Designing a minibinder against a FecR domain protein

The target is a FecR C-terminal domain-containing protein from Williamwhitmania taraxaci. Its binding site spans exposed strands and a neighboring helical surface.

Target sequence: MPNGSKVSFFYREAPLYEVFQEIERQYNVRIQSMGISNRTYTGFFRKGNLKETLDLVCQPMSLTYSIQGRMVTIK

Starting 90-residue binder: NNFSEEEKIKMSKESKEKQKEILKQIINQAKVYFSIVSLEEIKKDEDVDKELLEFMVDQFKMVLKNKELVSKKDVEYVEKIKKELEEILQ

Backbone model:
Amino acid sequence: MPNGSKVSFFYREAPLYEVFQEIERQYNVRIQSMGISNRTYTGFFRKGNLKETLDLVCQPMSLTYSIQGRMVTIK
Amino acid sequence: NNFSEEEKIKMSKESKEKQKEILKQIINQAKVYFSIVSLEEIKKDEDVDKELLEFMVDQFKMVLKNKELVSKKDVEYVEKIKKELEEILQ
Repeated sequence: MPNGSKVSFFYREAPLYEVFQEIERQYNVRIQSMGISNRTYTGFFRKGNLKETLDLVCQPMSLTYSIQGRMVTIK
Repeated sequence: NNFSEEEKIKMSKESKEKQKEILKQIINQAKVYFSIVSLEEIKKDEDVDKELLEFMVDQFKMVLKNKELVSKKDVEYVEKIKKELEEILQ
């Protein structure tokens, strides 16, 4: 493993469900989405805090999210 | 079986719209990232994530190869940021 906790994830035209699954693993959350998981994502996120990660993924795709406990809803 | 001329035109337009979406995602994500972390903070960070910056530069190269699909304002933004990131990576 790299000598630090700096972990970056890179995607090129990857289905959103792949990105969401990684976010679930990294932050121990569950993501529910409304029929958007087959849209593709090109970009990155770096593990830091959940809100920053979701902003990096959702805002470029014009998606909104809400967080309640360990449940994230994306639409 | 050959596609009709109308089908070929439709397929080309859909490919262009998908490419525009990808370019917009790249640009918008950069704006989101730099709203979280300033370039000055990155320049001062002794533990800079060079892999992330290199990925961003590569994505910006794709934007600049497809300038006709992007606004002039966004091209100028990408050119400026790409230059600054390249200076950090040196």

Every structure and outcome here is a computed prediction, with nothing measured in a lab. Each trial makes replacements in the running best binder and is compared with it.

Binder I22 and V32, in helix 2, touch target E13 and T42, and D55, L56 and Q59, respectively. M56, in helix 4, meets target F44. After I22F, V32A and M56N, how well does the design bind? Probably far less well. F22 loses target E13, and A32 reaches only target Q59. Thinner packing may be responsible, though no replacement is tested alone.

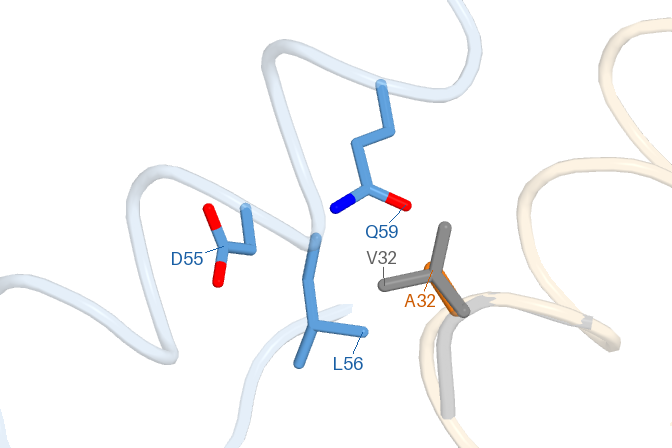
V32A beside target D55, L56 and Q59, with the old side chain gray, the new one orange and target residues blue. Each close-up shows one of several predicted models, with close polar atoms joined by dashes; a bond that most other predictions lack is treated as absent in the text.

Binder L52, in helix 4, rests on target F10 and F44. Does the L52T variant hold on as well? Yes, about as well in the prediction. Threonine keeps both contacts and hydrogen-bonds to target S8, perhaps offsetting its smaller hydrophobic surface. The starting design stays.

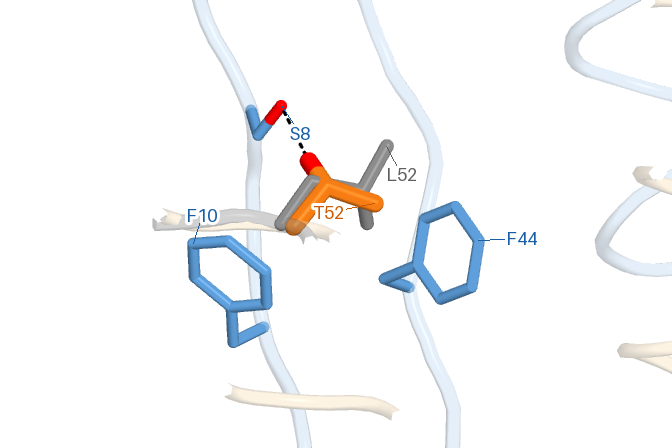
L52T with target S8, F10 and F44.

In binder helix 2, N28 touches target P60 and Y33 touches F44 and L56, while loop residue V48 grazes target K6. Do N28Q, Y33F and V48P push affinity up or down? Up, by prediction, and all three carry forward. Q28 and P48 keep the old contacts, while F33 and binder L52 both gain target R46. Closer packing there may help, but the credit cannot be divided.

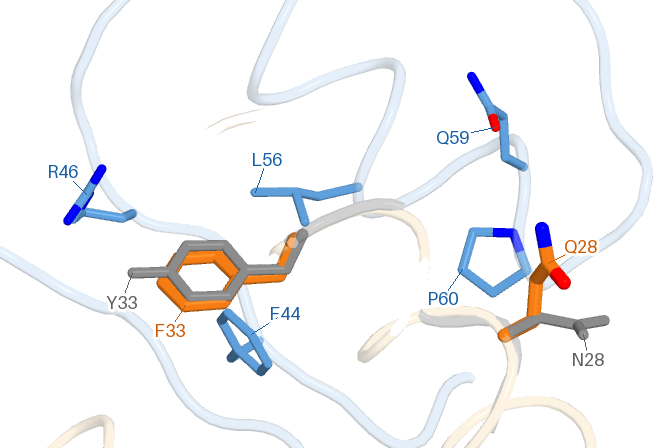
Y33F and N28Q with target F44, R46, L56, Q59 and P60.

Binder I36, late in helix 2, lies against target E52 and L56. Is I36Y neutral for binding? No, it is predicted to be beneficial, and it joins the running best. Tyrosine gives up L56 but packs against target E52 and D55 and hydrogen-bonds to K51 and D55. A ring tipped with a hydroxyl seems to suit this charged patch.

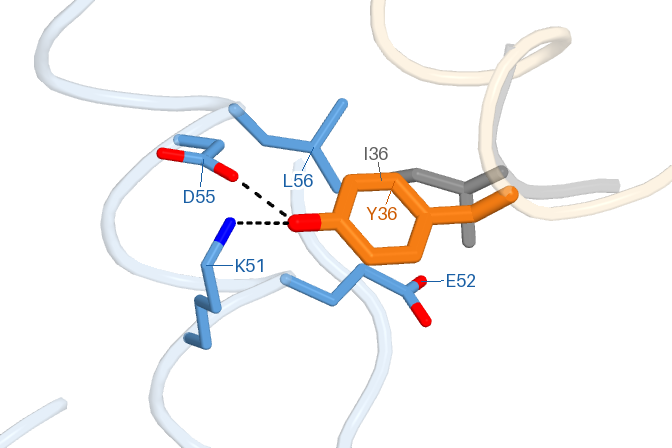
I36Y with target K51, E52, D55 and L56.

The backbone of binder loop residue D47 hydrogen-bonds to target K6, and binder Q59, in helix 4, brushes target T42. Would you expect D47G with Q59N to help engagement? No, modelled engagement seems unaffected, so neither is kept. N59 gains a hydrogen bond to target R12, possibly balancing the bonds lost from binder positions 47 and 36 to target K6 and K51.

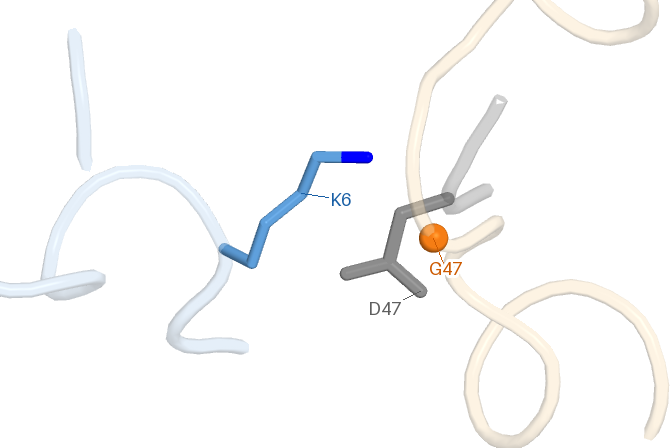
D47G beside target K6.

Binder Q28 touches target P60, V32 sits against D55, L56 and Q59, and L52 meets F10, F44 and R46. Are Q28E, V32T and L52F a help, a hindrance or neither? A large predicted hindrance. All three keep their partners, and T32 even hydrogen-bonds to target Q59. The contacts do not explain the drop.

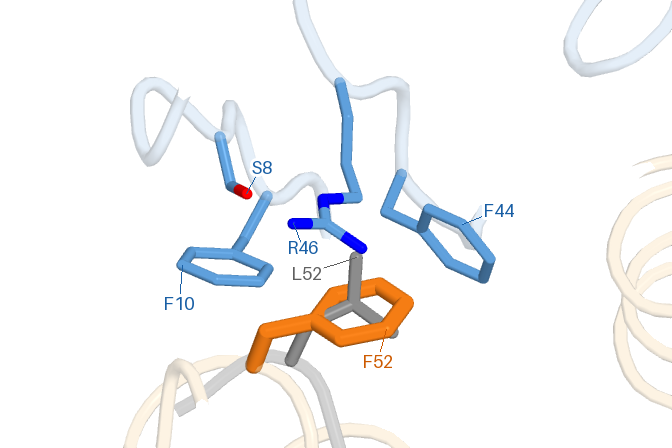
L52F with target S8, F10, F44 and R46.

Binder F3, in a loop, has no lasting target contact. After F3W, how well does the design bind? Probably about as well as before, and F3 stays. Tryptophan also stays clear of the target. The salt bridge from binder K18 to target E13 disappears without evident cost.

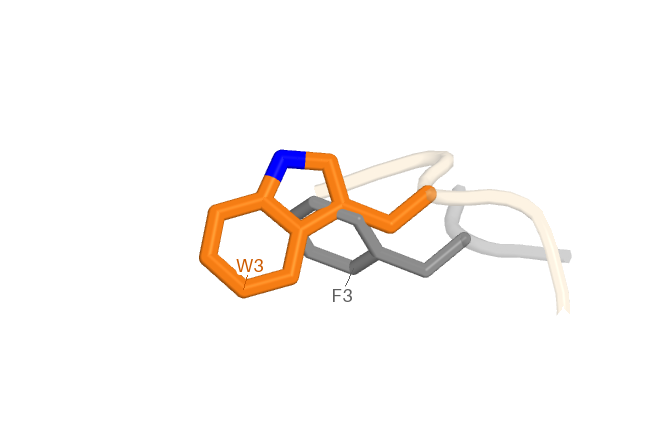
F3W, with no target residue near enough to draw.

Binder Y36 hydrogen-bonds to target K51 and D55. In the following loop, V37 grazes target R46, and D49 touches K6 and hydrogen-bonds to S8. With Y36A, V37M and D49E, does the binder hold on as well? No, its predicted hold is weaker. M37 still only grazes target R46 and E49 gains a salt bridge to it, but A36 loses the target altogether. Given the earlier gain from tyrosine, its removal is the likeliest cause.

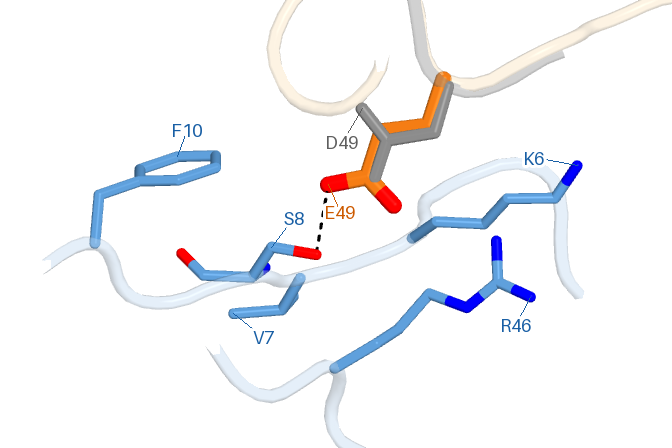
D49E with target K6, V7, S8, F10 and R46.

Binder Q29, in helix 2, hydrogen-bonds to target Y41 and the backbones of F44 and L56. Binder L52 meets target F10, F44 and R46, and binder Q59 brushes T42. Do Q29Y, L52I and Q59S move affinity up or down? Neither way, the prediction suggests, and none is kept. Y29 trades its hydrogen bonds for packing along target T42, G43 and F44, which may compensate. I52 keeps its partners, and S59 hardly reaches the target.

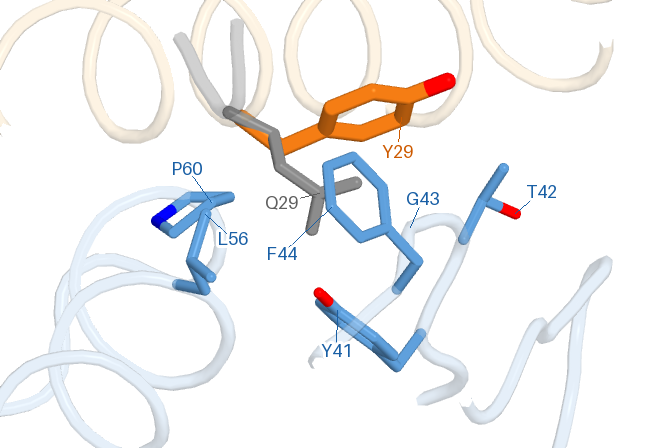
Q29Y with target Y41, T42, G43, F44, L56 and P60.

In binder helix 2, K18 pairs with target E13 and E21 skims R39 and P60, while binder D49 contacts target K6 and S8. Are K18G, E21F and D49K together neutral? No, they are predicted to be detrimental. G18 loses contact, F21 barely reaches the target, and K49 leaves K6 and S8. Lysine may be repelled by target K6 and R46, and glycine may loosen the helix.

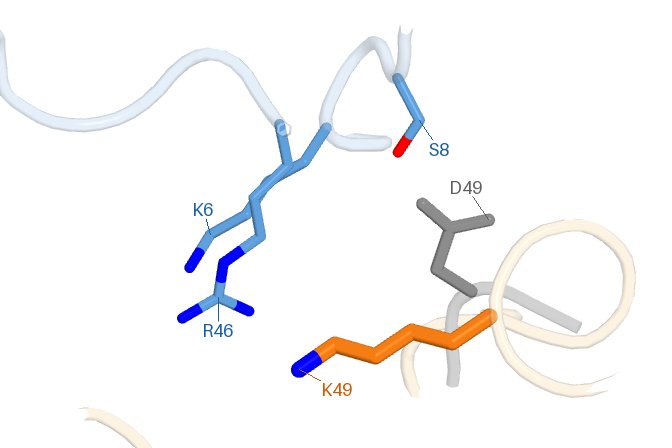
D49K with target K6, S8 and R46.

Binder V32 sits against target D55, L56 and Q59, and F55, in helix 4, covers target F10, R12, G43 and F44. Should V32M with F55I help engagement? No, the pair is expected to hinder it greatly. M32 keeps its partners, but I55 retains only target F10. Losing a broad ring over the strands is a plausible cause, though methionine may also fit poorly.

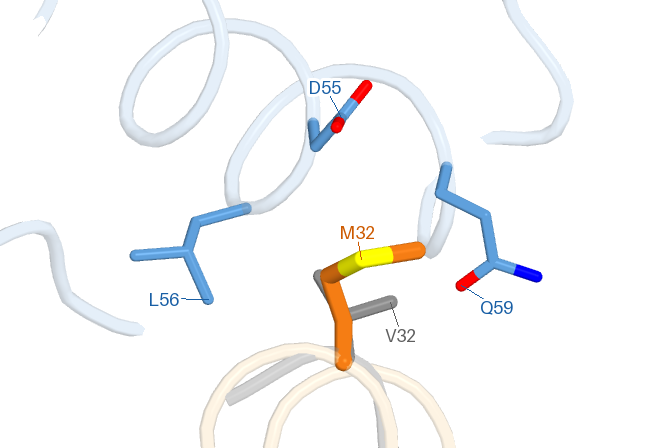
V32M with target D55, L56 and Q59.

Binder K16, in helix 2, makes no steady target contact. Is K16E a help, a hindrance or neither? Neither, as modelled, and it is set aside. Glutamate makes no contact either, which probably explains why the charge reversal matters so little.

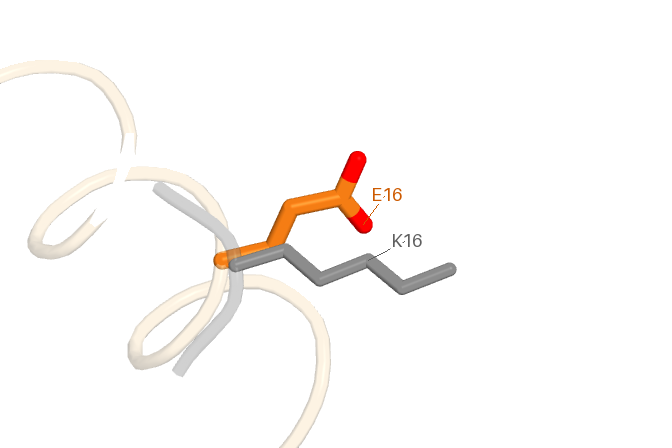
K16E, with no target residue near enough to draw.

Binder loop residue E14 has no steady target partner, while Q29 hydrogen-bonds to target Y41, F44 and L56. After E14L and Q29N, how well does the design bind? Probably better, and both enter the running best. L14 stays off the target, and N29 keeps those bonds with a shorter side chain. Binder E7 gains a salt bridge to target R12, and binder I26 meets T42. The helix may sit more snugly, though either replacement could be responsible.

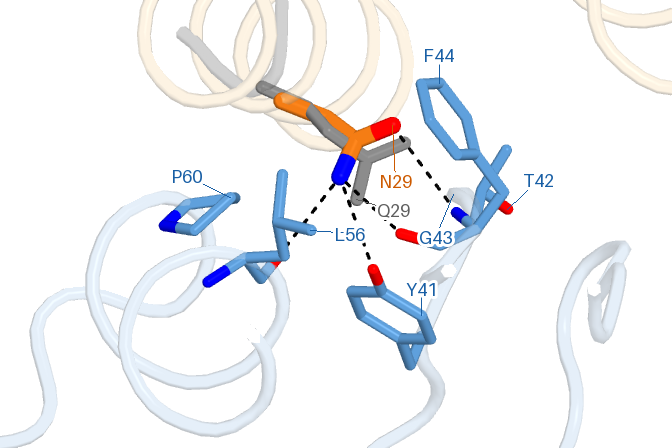
Q29N with target Y41, T42, G43, F44, L56 and P60.

Binder V32 contacts target D55, L56 and Q59, and the D47 backbone bonds to target K6. Does the variant with V32L and D47Y hold on as well? No, it is predicted to hold less well. Both keep their contacts, but binder E7 loses target R12, and Q25 loses T40 and M61. Leucine's extra bulk may shift the helix, though tyrosine could also contribute.

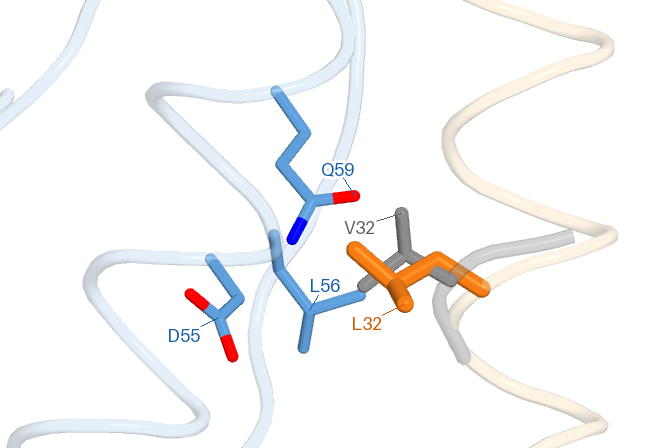
V32L with target D55, L56 and Q59.

Binder F33 lies against target F44 and R46. Does F33L push affinity up or down? Predicted affinity barely moves, so F33 stays. Leucine reaches both partners, suggesting that a nonpolar side chain can serve here without a ring.

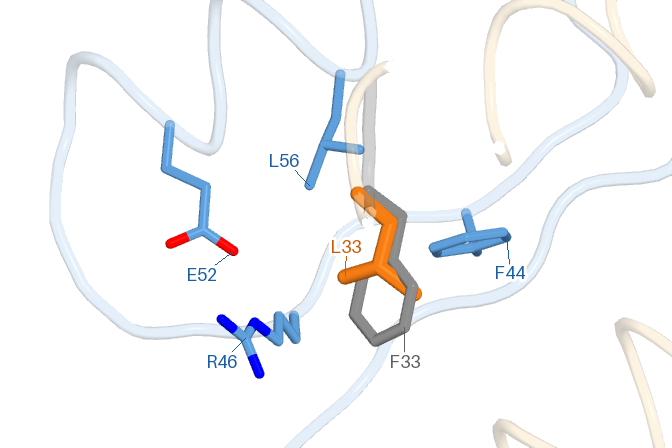
F33L with target F44, R46, E52 and L56.

Binder I22 touches target E13 and T42, and E51, in helix 4, touches target F10. Are I22M and E51D neutral together? Yes, by prediction, and neither is kept. These similar side chains preserve their contacts, apparently enough even though binder K18 loses its bonds to target E13 and T40.

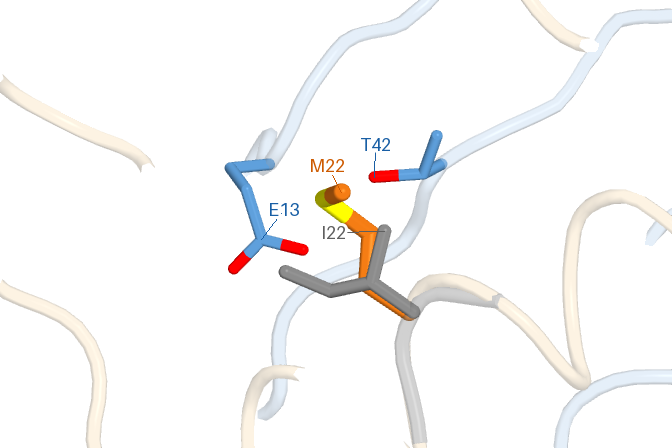
I22M with target E13 and T42.

The best design overall carries E14L, N28Q, Q29N, Y33F, I36Y and V48P. It has a confidently modelled interface and is predicted to bind far better than the start.

Final sequence: NNFSEEEKIKMSKLSKEKQKEILKQIIQNAKVFFSYVSLEEIKKDEDPDKELLEFMVDQFKMVLKNKELVSKKDVEYVEKIKKELEEILQ

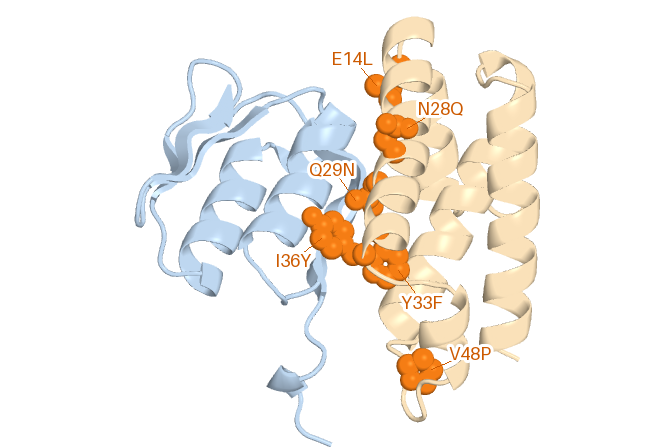
The final complex, with the target pale blue, the binder pale orange and side chains changed from the start as orange spheres.

The predictions favor binder helices 2 and 4 covering target F10, G43, F44 and L56. The clearest single gain is tyrosine at binder position 36, facing target K51, E52 and D55. The favored design also has asparagine at 29 and glutamine at 25 to bond with the target backbone, a nonpolar residue at 33, a ring at 55 and an acid at 49 near target K6. Position 52 accepts leucine, isoleucine or threonine.

Valine looks safest at binder position 32, since every alternative comes in a losing trial, although always alongside other replacements. With the same caveat, the predictions argue against alanine at 36, lysine at 49, isoleucine at 55 and phenylalanine at 22 or 52. They show no benefit from adding a hydrogen bond for its own sake: the fit of the surrounding side chains seems to matter as much.